# Variants of a minibinder against RNA 2',3'-cyclic phosphodiesterase

The target is RNA 2',3'-cyclic phosphodiesterase from Candidatus Methanofastidiosa.

Target sequence: MGEDACGEEEMRSFISMDITSKELLDKIKSFQTNLKNSACPMKVVERENLHLTLKFLGEIGESSYKRIVESLSPSLSEFSSFEVNLKGTGFFPSISDLRVIWIGMGAPEIVYIQKDIDETLKTMGFKEDRKFVPHLTVSRVKSSLNKKSLLNVLDEYKDYEFGSQQITSINFKKSTLTPQGPIYETLKEFKLKSV

Starting binder, the first template: MSEREREARRNLAEGFRYFARSYRGLTPEQRRAVRELAERLEAGAPEEEILRLFFRAYDLAEDHKDYFDHALLQLAAQIAEQ

In silico complex, binder last:
């Protein structure tokens, strides 16, 4: 966590890569609908919240926000826009205790960008992630009711091609918890280099 | 347990301790659950105990479940590496 001046309002923050392609979002919605049709109780991730977190920042103040933006803007601007492929599905931790359902995200640039963010922010006191795994969480399972039906849906989608999206920016997000779940606000968009 | 798993557990425990200090708004119960998980990871506790503690902390972490997703994936990937 960065060092902030006493008395500043702290905000829960993270850096993310967001899914915004209408075609991808529609296909993800269809998958989520099929998951819900299994009648296994679950909470799907809202369309506007579909993202990959690249770095968790904890609760930080305005001074830390400014320093982070100043540190990351130069290096992130050197990465080119790139295509991410969304393919396949998985779950954690196991068939016997199924809690989280995700879609695989493929592009080597994700790892390179995450590593750059990690290394830059390490100098500011943020902990480095030692084994980052790109993924897109789409649902969180609430109980084991109708688990066999849910597993059938997962099997049908295990190698499904959801499609691709051009990633043109990396986002600094603020998270606010409400009774209906988290609301994310983009505080800064780090534009990647056009190709 | 293997040296690879021991290292993965140590890294994960360090991550959870970092998490506990980086999110000042955690309730005492949330903070306690995360600290216990980190301690038992480093102590070499059985996998069944670790999963129970993990998902107890996860269930308390209404607003932080994304962090736990990343932590679980990191652990699984580190153990699976050759």
């Amino acid at each position: 966590m960065g060092e902030d001046a006493c008395g500043e309002e702290e905000m829960r923050s993270f850096i993310s890569m967001d899914i915004t392609s209408k075609e991808l979002l529609d296909k993800i919605k269809s998958f989520q609908t099929n998951l819900k049709n299994s009648a296994c109780p679950m909470k799907v991730v809202e369309r506007e919240n579909l993202h990959l977190t690249l770095k968790f920042l904890g609760e930080i103040g305005e001074s830390s926000y400014k320093r982070i933006v100043e540190s990351l803007s130069p290096s992130l601007s050197e990465f080119s826009s790139f295509e991410v492929n969304l393919k396949g599905t998985g779950f954690f931790p196991s068939i016997s205790d199924l809690r989280v359902i995700w879609i695989g995200m493929g592009a080597p640039e994700i790892v390179y960008i995450q590593k750059d963010i990690d290394e830059t922010l390490k100098t500011m006191g943020f902990k480095e992630d030692r084994k980052f795994v790109p993924h897109l969480t789409v649902s969180r399972v609430k109980s084991s009711l109708n688990k066999k039906s849910l597993l059938n849906v997962l099997d049908e989608y295990k190698d499904y091609e959801f499609g691709s999206q051009q990633i043109t920016s990396i986002n600094f997000k603020k998270s606010t918890l409400t009774p209906q779940g988290p609301i994310y606000e983009t505080l800064k968009e780090f534009k990647l280099k056009s190709v | 347990m293997s040296e690879r798993e021991r290292e993965a557990r140590r890294n994960l425990a360090e991550g959870f301790r970092y998490f506990a200090r980086s999110y000042r708004g955690l309730t005492p119960e949330q903070r306690r659950a995360v600290r216990e998980l980190a301690e038992r990871l480093e102590a070499g506790a059985p996998e069944e105990e670790i999963l129970r503690l993990f998902f107890r902390a996860y269930d308390l972490a209404e607003d932080h479940k994304d962090y736990f997703d990343h932590a679980l994936l990191q652990l699984a990937a580190q153990i699976a590496e050759q």

All structures and binding effects described here are computed, not measured.

## The binder's loops and helix 4

Variant 1 carries Arg24Asp and His70Gln, which together make predicted binding far worse. In the template, binder Arg24 forms a salt bridge with target Glu10 and a backbone hydrogen bond to Glu59. Binder His70, on helix 4, rests against target Thr53, Phe56, Phe132 and His135. The variant cannot be placed reliably on the target, so its contacts are unknown. An aspartate near two glutamates may be repelled, but neither mutation is tested alone.

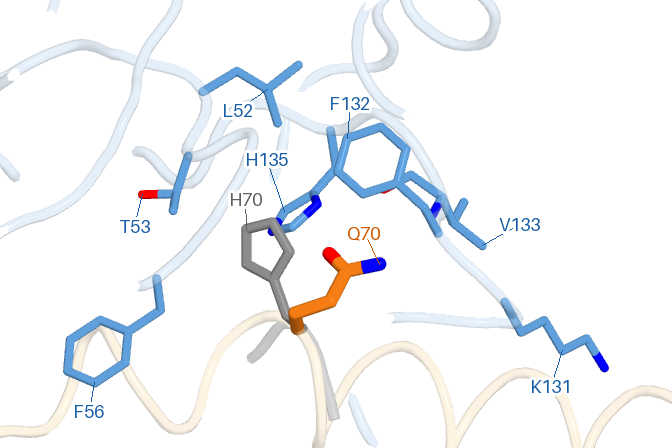
His70Gln, with the old side chain in gray, the new one in orange, and target residues including Thr53, Phe56, Phe132 and His135 in blue. In every panel, a dashed line is a polar contact in that particular model; only those that persist from model to model count as bonds in the text.

Following His64Gly, in variant 2, the modelled complex is less stable. The binder's loop histidine lies against target Arg12 and hydrogen-bonds to it, whereas glycine hardly reaches it. Binder Asp66 gains a hydrogen bond to target Tyr184, but contacts with target Phe126, Glu59 and Pro93 are lost elsewhere. Removing the side chain probably loosens the hold on Arg12 and may make the loop more flexible.

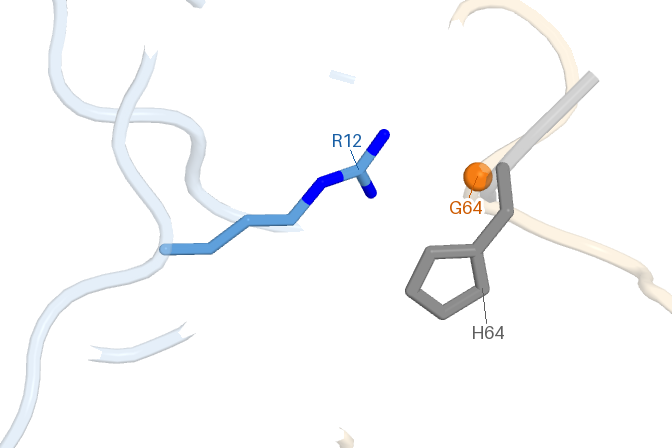
His64Gly beside target Arg12.

Variant 3, bearing His64Gln and Asp69Trp, is predicted to stick to the target far worse than the template. Besides replacing the histidine at target Arg12, it removes a helix 4 aspartate that touches target Val100, hydrogen-bonds to Thr137 and pairs with Arg140. No dependable bound structure emerges. A bulky, uncharged indole plausibly fits this polar site poorly, although the change at position 64 may share the blame.

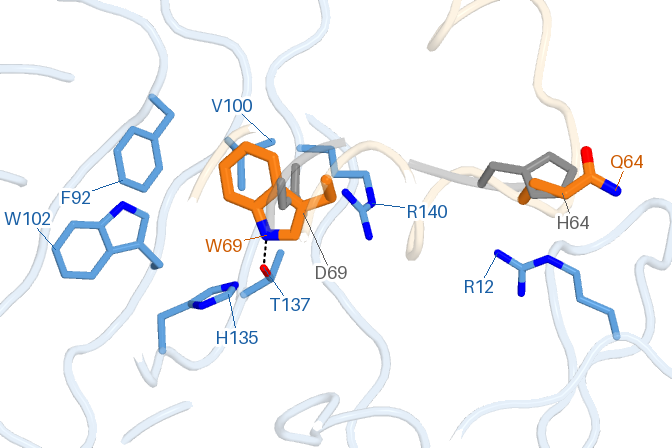
Asp69Trp and His64Gln, with target Arg12, Val100, Thr137 and Arg140 among the residues drawn.

For variant 4, the computed outcome of Lys65Gln and His70Ser is improved engagement of the target. Both positions lie on helix 4. Binder Gln65 leans on target Arg140 as the lysine did, perhaps with less charge repulsion. Binder Ser70 keeps only target Phe56 from the histidine's partners, so the ring's wider contacts appear dispensable. The gain cannot be assigned to either mutation, and both enter the template.

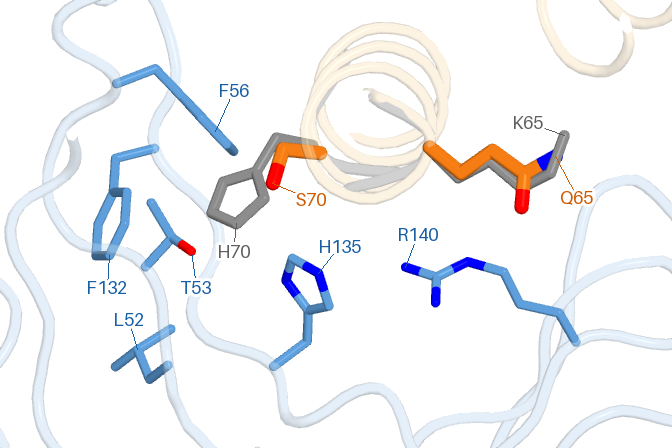
His70Ser and Lys65Gln near target Thr53, Phe56, His135 and Arg140.

## The loop facing target Glu59

As a result of Arg24Pro and Gly25Ser, variant 5 gains a great deal of predicted affinity. Binder Pro24 gives up the arginine's salt bridge to target Glu10 and its backbone hydrogen bond to Glu59, and instead sits against Glu59. Binder Ser25 retains the glycine's backbone bond to target Glu59 and adds side-chain hydrogen bonds to Glu59 and Arg12. Elsewhere, binder Tyr58 loses touch with target Val100. Proline may stiffen the loop while the hydroxyl anchors it, though their shares are unresolved. This variant becomes the template.

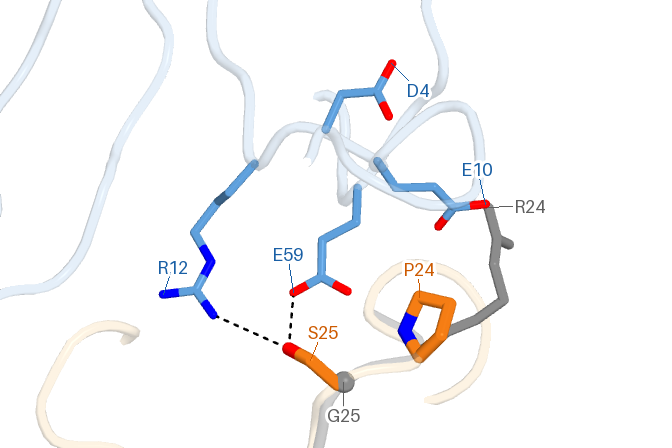
Arg24Pro and Gly25Ser with target Asp4, Glu10, Arg12 and Glu59.

Variant 6 introduces Ser25Asn and Gln74Asp, which make the binder attach far more weakly in the prediction. Binder Asn25 still hydrogen-bonds to target Glu59, but lacks the backbone bond to it and the link to Arg12. On helix 4, Asp74 keeps target Lys131 and loses Phe132, while binder Gln78 parts from Lys131. The larger side chain may distort the loop, the shorter one may weaken helix packing, or both. The template is unchanged.

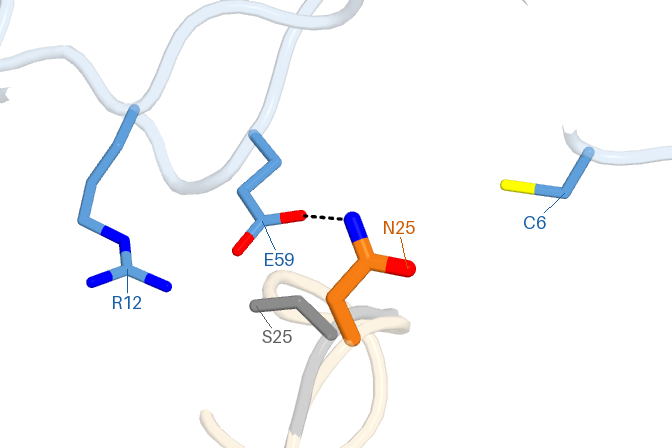
Ser25Asn with target Cys6, Arg12 and Glu59.

## The target's basic loop, Lys127 to Lys131

Following Asn11Asp, the complex of variant 7 is predicted to be about as stable as the template's. Binder Asn11, on helix 1, touches target Arg130. Aspartate preserves that contact and adds salt bridges to Lys127 and Arg130. These bring no clear benefit, possibly because surface charges must give up favorable interactions with water in order to pair. The template keeps asparagine.

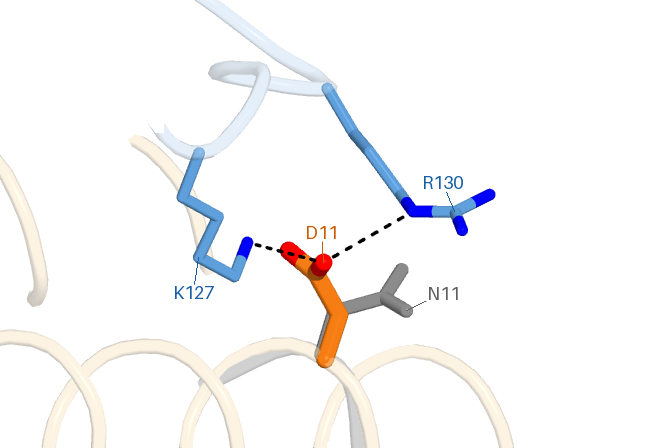
Asn11Asp near target Lys127 and Arg130.

The binder bearing Ala77Trp, variant 8, is expected to hold the target less well than the template. The helix 4 alanine fits against target Lys131, which the much larger tryptophan only grazes. Binder Gln78 and Glu81 also lose their contacts with that lysine, and binder Asp69 leaves target Phe92, although Asp66 gains a hydrogen bond to target Thr53. The ring seems to disturb the seating of the helix without adding useful packing.

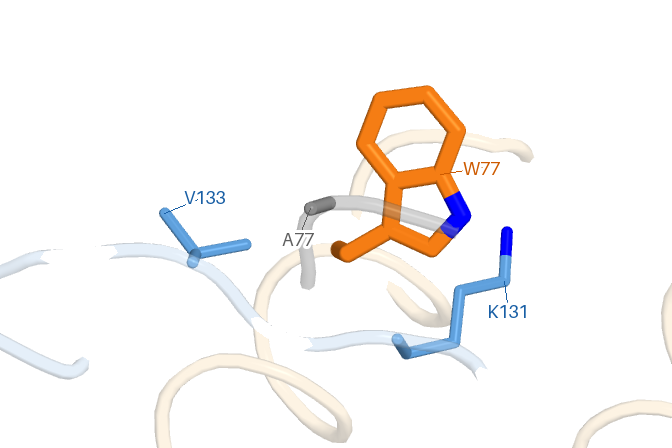
Ala77Trp beside target Lys131 and Val133.

## Around target Arg12, Gly58 and Glu59

In variant 9, the outcome of Tyr23Ser and Gln78Asp is a large loss of predicted engagement. The binder's loop tyrosine spans target Arg12, Gly58 and Glu59 and hydrogen-bonds to the Gly58 backbone, while serine merely brushes Glu59. On helix 4, Asp78 trades target Lys131 for a salt bridge with Arg130. Binder His64 loses its hydrogen bond to target Arg12, though binder Asp63 and Asn11 gain bonds to Arg12 and Lys127, respectively. The missing ring is a likely cause, but the pair does not isolate it.

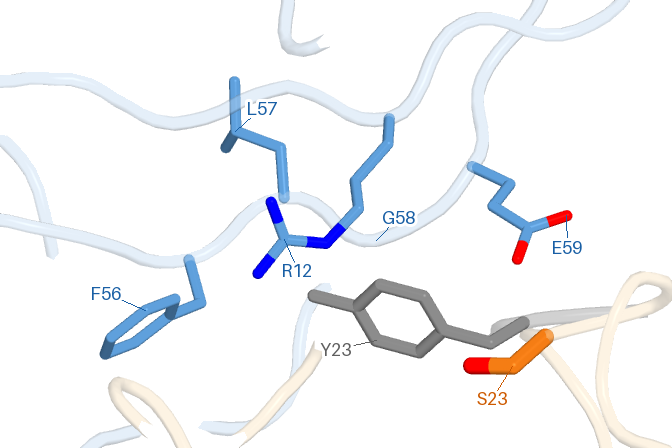
Tyr23Ser with target Arg12 and the stretch from Phe56 to Glu59.

As a result of Tyr23Lys alone, variant 10 loses much of its computed affinity. Its position on the target is too uncertain for new contacts to be read. Lysine lacks the flat ring that covers target Gly58 and would bring a positive charge near Arg12. Together with the serine variant, this suggests that the site depends on tyrosine's shape and hydrogen bonding.

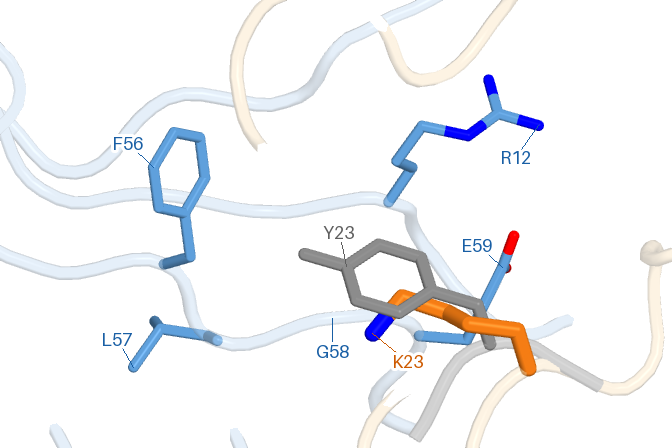
Tyr23Lys near target Arg12, Gly58 and Glu59.

Variant 11 combines Ser25Tyr with Tyr58Gln, and these make modelled binding far worse. In the template, binder Ser25 hydrogen-bonds to target Arg12 and Glu59, and Tyr58 on helix 3 bonds to target Arg140. The variant yields no trustworthy arrangement to compare. Crowding at position 25 would agree with the asparagine result, but both variants carry a second mutation. The template remains variant 5.

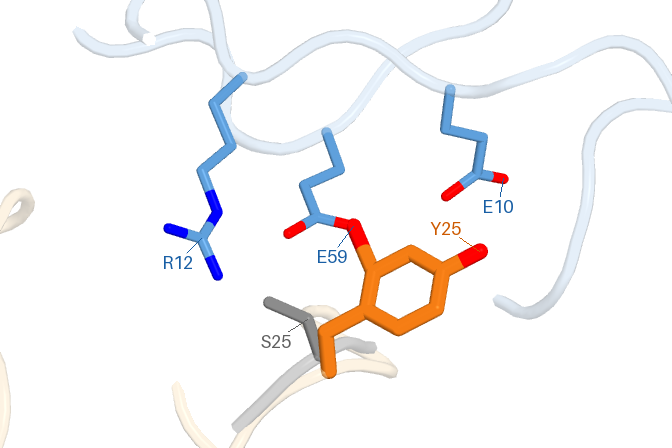
Ser25Tyr with target Glu10, Arg12 and Glu59.

## Helix faces against the target's phenylalanines

Following Asn11Gln and Tyr18Gln, both on helix 1, the predicted stability of the variant 12 complex is about the same. Binder Gln11 still meets target Arg130. Binder Gln18 loses the tyrosine's packing against target Phe126 and Lys127 and its hydrogen bond to the Lys127 backbone, and only skims Gly125. Binder Gln74 picks up target Asp129. This edge of the interface may contribute little, or the changes may offset one another. Neither mutation is kept.

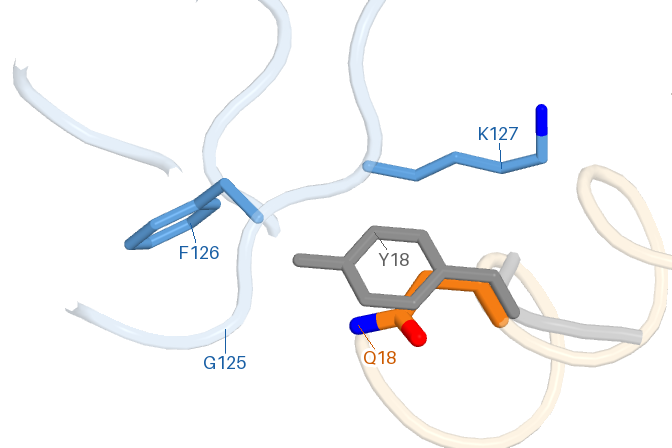
Tyr18Gln beside target Gly125, Phe126 and Lys127.

Variant 13, bearing Leu72Tyr, is predicted to stick to the target better than the template. On helix 4, tyrosine meets the same target residues as leucine, Phe92 and Pro93. Aromatic rings often pack well against both phenylalanine and proline, which may explain the gain. Elsewhere, binder Glu7 pairs with target Arg130, Asn11 bonds to target Lys127, and Phe55 reaches target Phe92. Binder Asp69 loses target Val100, and Glu81 loses its salt bridge to target Lys131. Tyr72 joins the template.

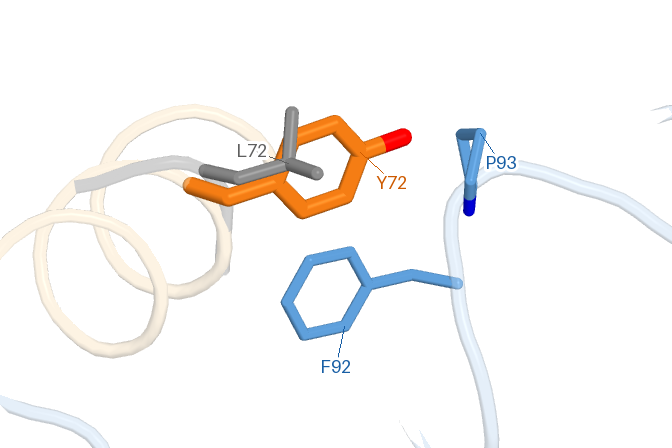
Leu72Tyr with target Phe92 and Pro93.

The computed outcome of Ser70Met, variant 14, is essentially no change in engagement. Methionine, like serine, contacts only target Phe56 from its place on helix 4. The longer side chain finds no further partner, which is consistent with added bulk offering little here. Serine stays.

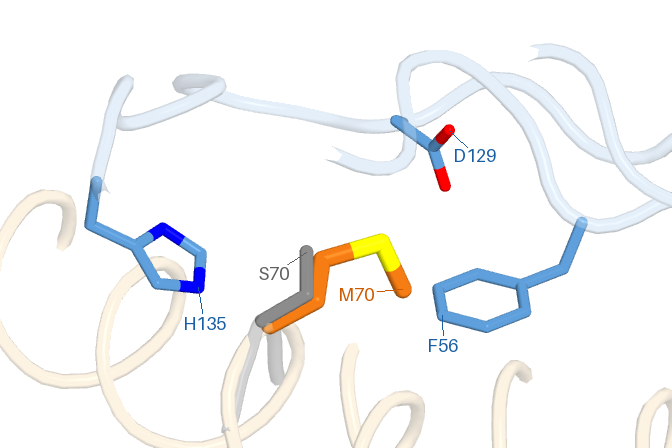
Ser70Met with target Phe56, Asp129 and His135.

As a result of Phe55Gln, variant 15 shows a large drop in predicted affinity. The helix 3 phenylalanine lies against target Phe92, Pro93 and Arg99, whereas glutamine keeps only Arg99, adding a hydrogen bond to it. Binder Asn11, Tyr58 and Gln65 also lose links to target Lys127, Val100 and Arg140, respectively. The new polar bond apparently cannot replace nonpolar cover over Phe92 and Pro93, and the mutation is dropped.

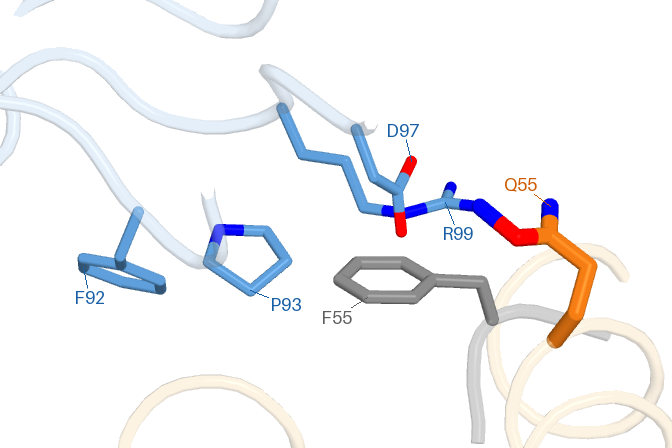
Phe55Gln with target Phe92, Pro93, Asp97 and Arg99.

## The whole interface

The best design is variant 13, which carries Arg24Pro, Gly25Ser, Lys65Gln, His70Ser and Leu72Tyr. It is predicted to bind far better than the start, and its interface is modelled with confidence.

Final sequence: MSEREREARRNLAEGFRYFARSYPSLTPEQRRAVRELAERLEAGAPEEEILRLFFRAYDLAEDHQDYFDSAYLQLAAQIAEQ

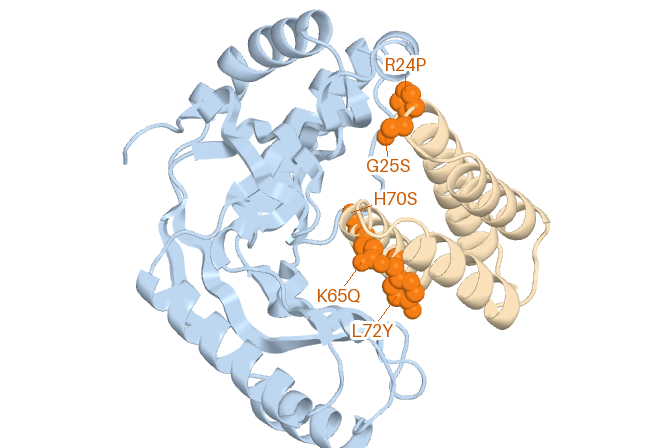
The final complex, with the target in pale blue, the binder in pale orange, and side chains that differ from the start as orange spheres.

The predictions favor aromatic binder residues at positions 55 and 72, over target Phe92 and Pro93. Around target Arg12, Gly58 and Glu59, they favor binder Tyr23, the compact Pro24 and Ser25 pair, and a hydrogen-bonding histidine at 64. Near target Arg140, the preferred binder has neutral Gln65, acidic Asp69 and hydrogen-bonding Tyr58, although the evidence for each comes from paired mutations.

Binder positions 11 and 18 look more permissive, and position 70 accepts serine or methionine. The predictions argue against stripping the rings from positions 23 or 55, placing glycine at 64, and adding bulk at 77 or, less certainly, at 25 and 69. Extra salt bridges to the target's basic loop do not by themselves ensure better predicted binding.